# Nanobody substitutions against a DUF1491 domain-containing protein from Methyloligella

Target sequence: MTRLKSELWVRAYMWRLEGEGVPTVIVRRGNTEAGAIYILINRLDRTVRLFGPAPAGLAEAAGERSFVALFEGRFVPEIDANERLMREAEFDPDLWVVEAEDRAGRHFLEDWLADDAGF

Starting nanobody, numbered sequentially along the chain: QVQLVESGGGLVQAGGSLRLSCAASGFTYPPVMMRWYRQAPGKEREWVAAIITIIDYTYYADSVKGRFTISRDNAKNTVYLQMNSLKPEDTAVYYCNVITIDDDFEEYEYWGQGTQVTVSA

Here is the predicted structure of the unmutated complex.
Amino acid sequence: MTRLKSELWVRAYMWRLEGEGVPTVIVRRGNTEAGAIYILINRLDRTVRLFGPAPAGLAEAAGERSFVALFEGRFVPEIDANERLMREAEFDPDLWVVEAEDRAGRHFLEDWLADDAGF
Amino acid sequence: QVQLVESGGGLVQAGGSLRLSCAASGFTYPPVMMRWYRQAPGKEREWVAAIITIIDYTYYADSVKGRFTISRDNAKNTVYLQMNSLKPEDTAVYYCNVITIDDDFEEYEYWGQGTQVTVSA
Repeated sequence: MTRLKSELWVRAYMWRLEGEGVPTVIVRRGNTEAGAIYILINRLDRTVRLFGPAPAGLAEAAGERSFVALFEGRFVPEIDANERLMREAEFDPDLWVVEAEDRAGRHFLEDWLADDAGF
Repeated sequence: QVQLVESGGGLVQAGGSLRLSCAASGFTYPPVMMRWYRQAPGKEREWVAAIITIIDYTYYADSVKGRFTISRDNAKNTVYLQMNSLKPEDTAVYYCNVITIDDDFEEYEYWGQGTQVTVSA
């Protein structure tokens, strides 16, 4: 019925990754209720993969979160991801940024990835 | 009043199975995580298994992976630990643990009184 609040989803994600042995950190705290969530996957080689909220047309069900990979799913230089996040925050200061550090680049978002239709 | 009551412990031979239950009641806020811990005599309490109820995710300590399964009954606020292929080193008091989060995002942690599991060689 109701979408899981953003802070609860972030805590759950961090708990799950802890259980997988993957360190996480909150880079930016957002709005606790409904802040958009961005995930950085850092391979510890100065590149990151960035996930953000799916566009409204790709959301599957009311109250469920969906993510899409930005930069066509490529790992990009950290500075490029940070610049993109700065632009997003100019329009949405309530966003969250959570970073996971994993040399294999695992993201653990399979259950929340949007359908592959039309990015 | 929050109450966690464990049951299902007992004496079993190595290789056997037991199922522990933890009946949870009296919560104002629904659990967001439910866990099992254990403590053997003379040792520190150690984590065994967890279920993150708000995303329906389970995970386990390496020492029990493949032998133990955590689950819950949403309707009854009960968490279970199915323990298969038991070993003498699984002998411990097993504790149920629950985390809730209130409207101000404060965490509250609750513990049961424990149930004894003894695995004989």

All structures and binding effects described here are computed, not measured.

## Trial 1

Q: The template, meaning the best design so far, is initially the starting nanobody. What does V32L/I52F/I55R do to it?

A: Predicted binding is greatly reduced. In the template, CDR1's Val32 touches target Trp15, while CDR2's Ile52 and Ile55 both cover target Ala12 and Arg16. The variant has no reliable placement. Crowding, or repulsion between the new arginine and target Arg16, could be responsible.

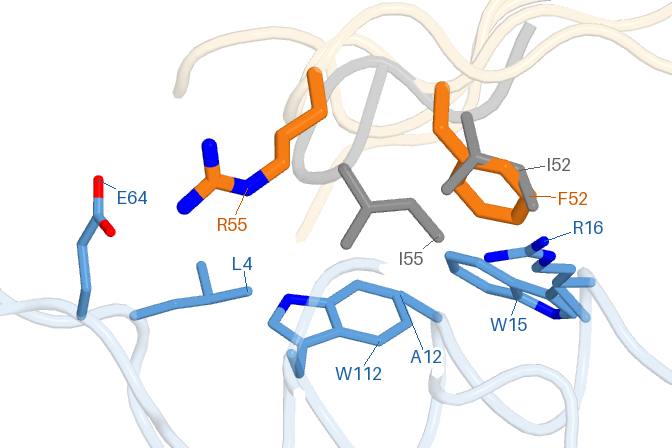
I55R and I52F overlaid on the template's pose near target Ala12, Trp15 and Arg16, with old side chains gray, new ones orange and target residues blue. Only one of the repeated predictions is pictured each time, with dashes for its possible hydrogen bonds; the text follows the consensus of the predictions, so the two can differ.

## Trial 2

Q: How does Y59W/I101F/D103Q fare?

A: It is predicted to weaken binding sharply. Originally, binder Tyr59 touches target Gly19, CDR3's Ile101 meets target Leu8 and Arg11, and binder Asp103 has no lasting contact. The larger rings may fit poorly, but the variant's docking is too uncertain to tell.

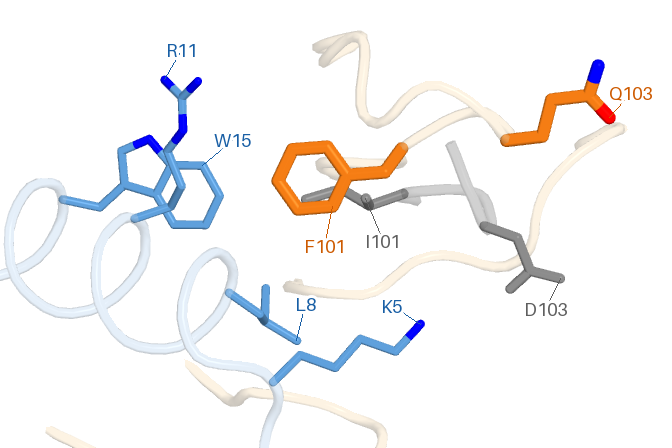
I101F and D103Q with target Lys5, Leu8, Arg11 and Trp15.

## Trial 3

Q: What follows from V32N/I54Q/Y59N?

A: The combination is predicted to destabilize the complex severely. Polar amides replace side chains that lie against target Trp15, the Leu4/Leu8/Ala12 patch and Gly19, respectively. No dependable binding mode emerges, plausibly because amides shed water at a cost that nonpolar surfaces cannot repay.

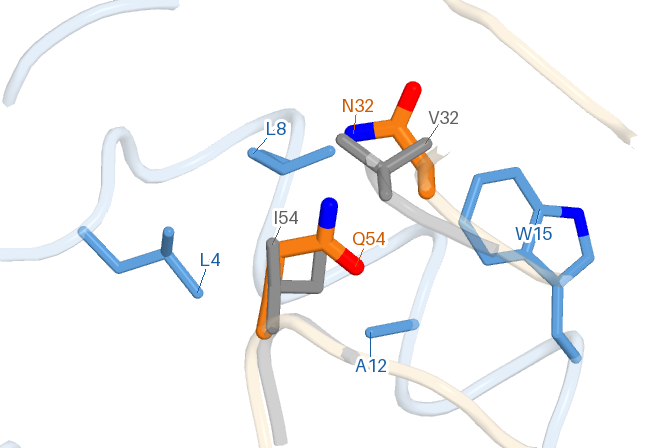
I54Q and V32N with target Leu4, Leu8, Ala12 and Trp15.

## Trial 4

Q: What is the effect of F105H in CDR3?

A: Predicted binding is much reduced. Binder Phe105 rests against target Lys5, Glu7, Leu8 and Thr32, and its backbone hydrogen-bonds to Arg11. Histidine adds a hydrogen bond to Glu7 but loses Lys5 and Leu8, suggesting that nonpolar coverage is worth more than the extra bond.

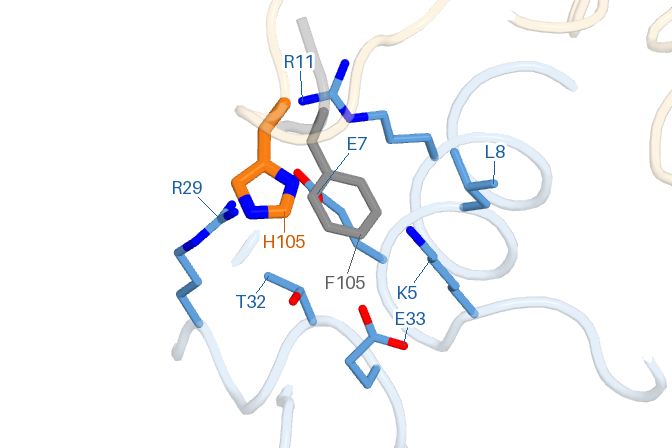
F105H with target Lys5, Glu7, Leu8, Arg11 and Thr32.

## Trial 5

Q: What happens with I54L in CDR2?

A: Predicted binding is essentially unchanged, and the template keeps Ile54. Leucine meets the same target residues, Leu4, Leu8 and Ala12. This hydrophobic patch apparently accepts either branching pattern.

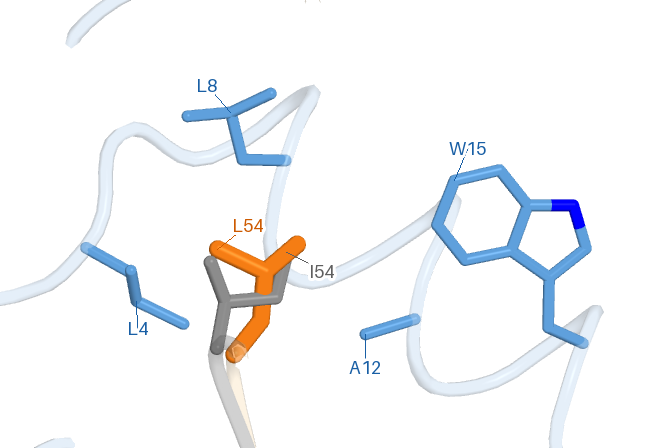
I54L with target Leu4, Leu8 and Ala12.

## Trial 6

Q: How does the complex respond to F105E?

A: The substitution is predicted to destabilize it. Glutamate forms a salt bridge with target Arg29, and binder Asp103 gains another with target Lys5. However, position 105 no longer touches Lys5 or Leu8, and the charge pairs seem not to compensate for the missing ring.

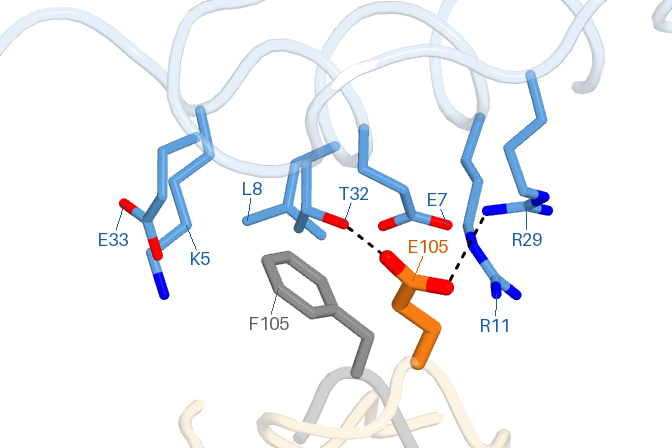
F105E with target Lys5, Glu7, Leu8 and Arg29.

## Trial 7

Q: What does I54M/Y57Q/F105L do?

A: It is predicted to weaken binding greatly. It alters the contact with the target's Leu4/Leu8/Ala12 patch and removes two binder rings: Phe105, and Tyr57, which lies against target Arg16 and hydrogen-bonds to Glu20. The variant cannot be positioned with confidence, and the three effects cannot be separated.

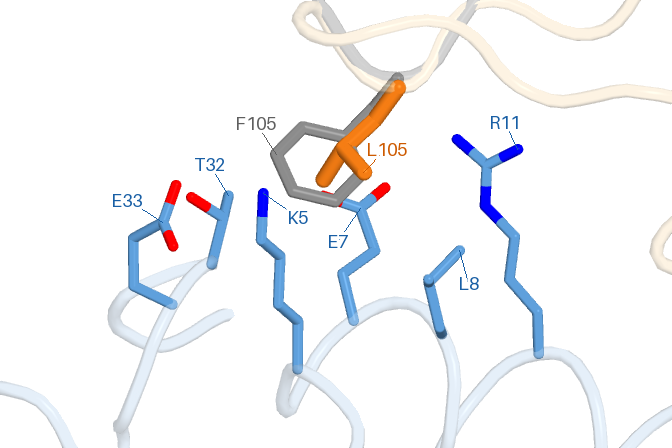
F105L overlaid on the template's pose near target Lys5, Glu7, Leu8 and Thr32.

## Trial 8

Q: What comes of V32I/I55L/Y57L?

A: Predicted binding is heavily reduced. The replaced residues touch target Trp15 (from Val32), Ala12, Arg16 and Trp112 (from Ile55), and Arg16 and Glu20 (from Tyr57). All the replacements are hydrophobic, yet no trustworthy arrangement results. Shape may matter, though the contacts do not establish a cause.

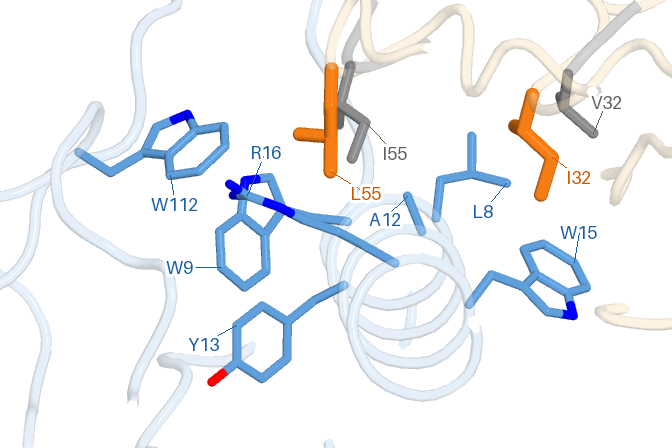
I55L and V32I with target Ala12, Trp15, Arg16 and Trp112.

## Trial 9

Q: What is the result of Y59L in CDR2?

A: Predicted binding is improved, and this variant becomes the template. Tyrosine touches only target Gly19, whereas leucine also reaches Glu20. Binder Tyr57 now nestles against Glu20 as well. Glycine leaves the helix surface exposed, and a compact nonpolar side chain may settle there more closely.

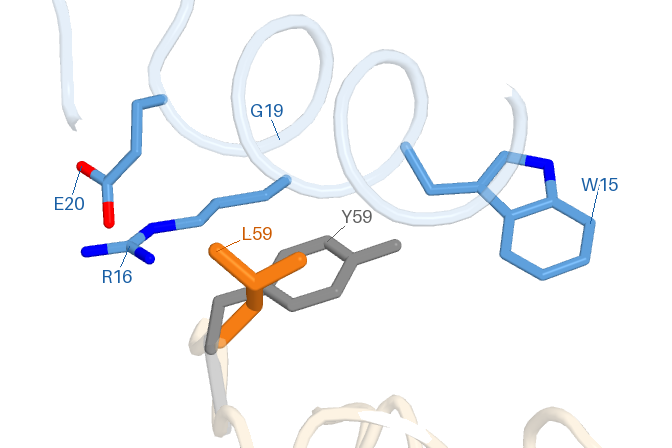
Y59L with target Arg16, Gly19 and Glu20.

## Trial 10

Q: How does I52T/Y57N/F105Y affect the template?

A: It is predicted to destabilize the complex strongly. Binder Ile52, which spans target Ala12, Trp15 and Arg16, becomes smaller and more polar, as does Tyr57 beside target Arg16 and Glu20. Binder Phe105 gains a hydroxyl. Lost hydrophobic surface is a possible cause, but the variant's placement is unresolved.

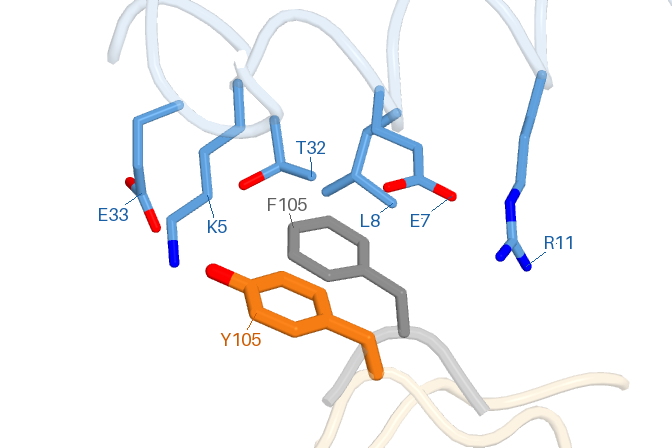
F105Y overlaid on the template's pose near target Glu7, Leu8, Thr32 and Glu33.

## Trial 11

Q: What does F105V change?

A: It is predicted to weaken binding. Valine keeps the contact with target Glu7 and the backbone bond to Arg11, but loses Lys5, Leu8 and Thr32. Being nonpolar seems insufficient without the reach of a large side chain.

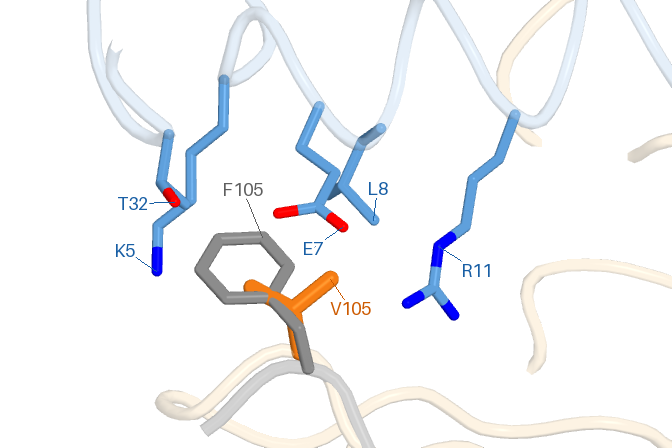
F105V with target Lys5, Glu7, Leu8, Arg11 and Thr32.

## Trial 12

Q: What about F105Y alone?

A: Predicted binding is about the same, so Phe105 stays. Tyrosine gives up target Lys5 but retains Glu7, Leu8, Thr32 and the backbone bond to Arg11. It adds a hydrogen bond to Glu33, while binder Ile99 picks up target Trp15. Histidine, glutamate and valine all lose Leu8, so a ring that reaches it appears important.

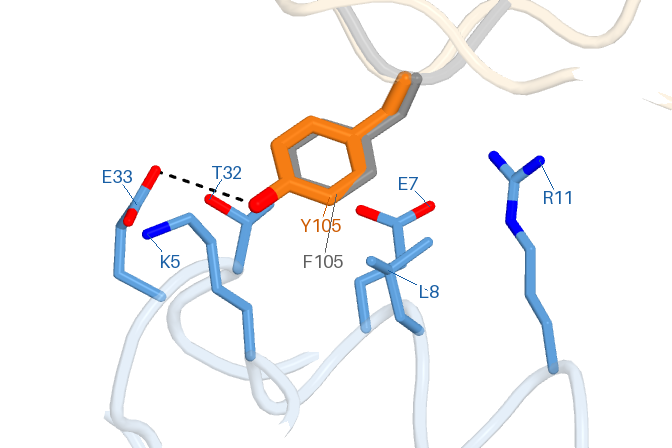
F105Y with target Glu7, Leu8, Thr32 and Glu33.

## Trial 13

Q: How does P30S/M33Y/L59Y perform?

A: Predicted binding is reduced. In CDR1, neither residue at position 30 holds a target contact, and Tyr33 touches target Trp15 as methionine does. Restoring binder Tyr59 removes the nonpolar contacts that positions 57 and 59 make with target Glu20. This reverses Trial 9 and probably contributes, although the CDR1 substitutions may also matter.

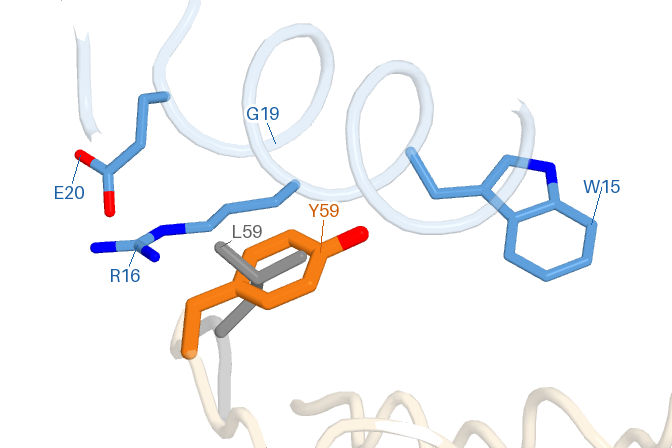
L59Y with target Arg16, Gly19 and Glu20.

## Trial 14

Q: What effect does I101V have in CDR3?

A: Predicted binding is effectively unchanged, and Ile101 is retained. In this template, isoleucine touches target Leu8, Arg11 and Trp15, while the shorter valine touches only Leu8. The other two contacts appear to add little.

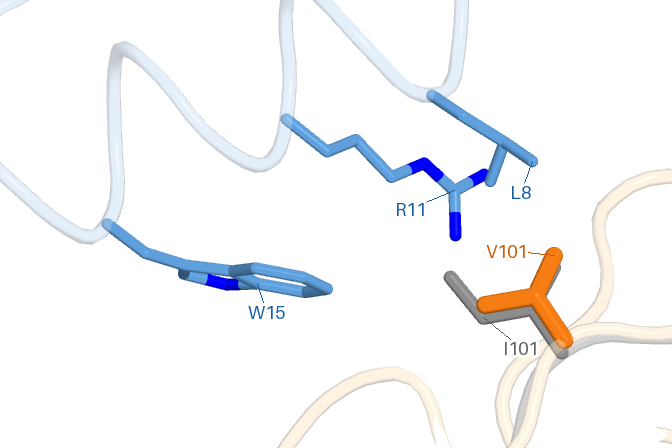
I101V with target Leu8, Arg11 and Trp15.

## Trial 15

Q: What is the outcome of I52M/I55F/F105T?

A: A large loss of predicted binding follows, with no convincing bound structure. Both binder isoleucines over target Ala12 and Arg16 change shape, and the ring beside target Leu8 disappears. Threonine probably shares valine's short reach, but its effect is not isolated.

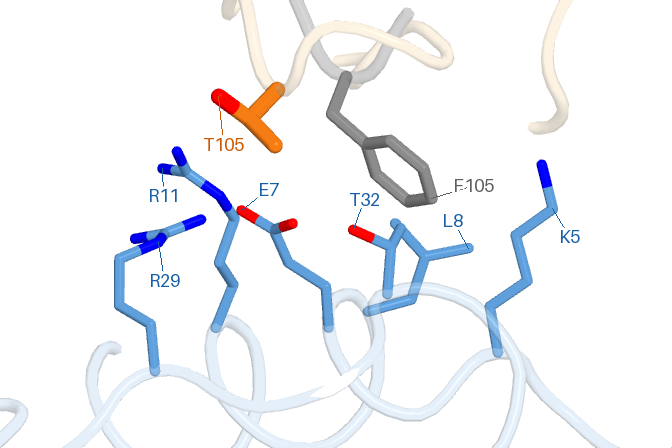
F105T with target Lys5, Glu7, Leu8 and Thr32.

## Trial 16

Q: What happens with L59S?

A: It is predicted to destabilize the complex. Leucine's contacts with target Gly19 and Glu20 vanish, and binder Tyr57 no longer lies snugly against Glu20. Since leucine outperforms both serine and tyrosine, a medium-sized nonpolar side chain seems to fit best.

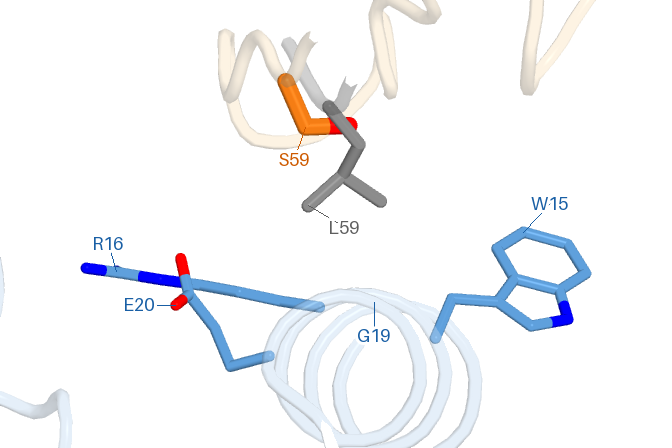
L59S with target Arg16, Gly19 and Glu20.

## Trial 17

Q: What does Y29D/Y57A/I99L do?

A: It is predicted to strengthen binding and becomes the template. Binder position 29 has no lasting target contact before or after. Ala57 still touches target Arg16 but loses Glu20, including the hydrogen bond. In CDR3, Leu99 meets target Trp15, which Ile99 does not consistently reach in the previous template. That nonpolar contact may help, but no substitution can be credited individually.

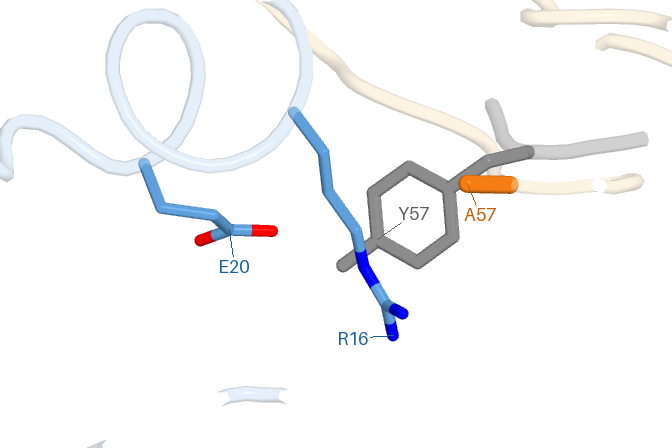
Y57A with target Arg16 and Glu20.

## What this target wants

The best design overall carries Y29D/Y57A/Y59L/I99L, and its predicted binding is greatly improved over the start, with a confidently modelled interface.

Final sequence: QVQLVESGGGLVQAGGSLRLSCAASGFTDPPVMMRWYRQAPGKEREWVAAIITIIDATLYADSVKGRFTISRDNAKNTVYLQMNSLKPEDTAVYYCNVLTIDDDFEEYEYWGQGTQVTVSA

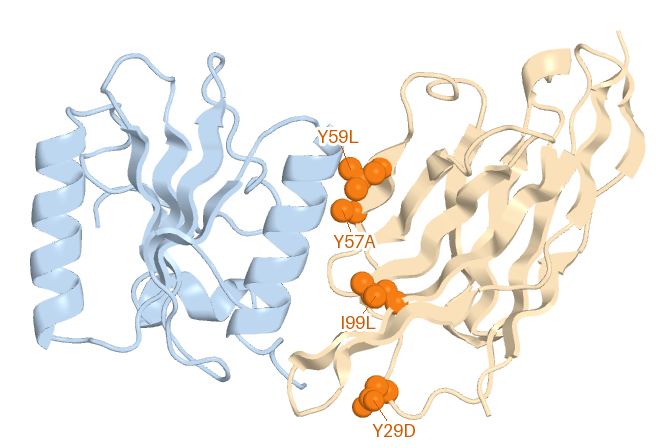
The final complex, with the target pale blue, the binder pale orange and side chains that differ from the start as orange spheres.

The predictions favor nonpolar coverage of the target's helical surface from Leu8 to Glu20. Binder Val32, Met33, Ile52, Leu99 and Ile101 surround target Trp15, while Ile52, Ile54 and Ile55 cover target Ala12. Leucine is tolerated at binder position 54, as is valine at 101.

The clearest preferences are for leucine at binder position 59, beside target Gly19 and Glu20, and phenylalanine or tyrosine at 105, against target Leu8. Binder Glu107 forms a salt bridge with target Arg11, though its contribution is untested. Binder position 57 can be as small as alanine, at least alongside Asp29 and Leu99.

The predictions argue against serine or tyrosine at 59, and against histidine, glutamate or valine at 105, even when new polar bonds form. They also discourage changing several hydrophobic contact residues together: every combination altering binder position 32, 52, 54 or 55 sharply reduces predicted binding, although the individual causes remain unknown.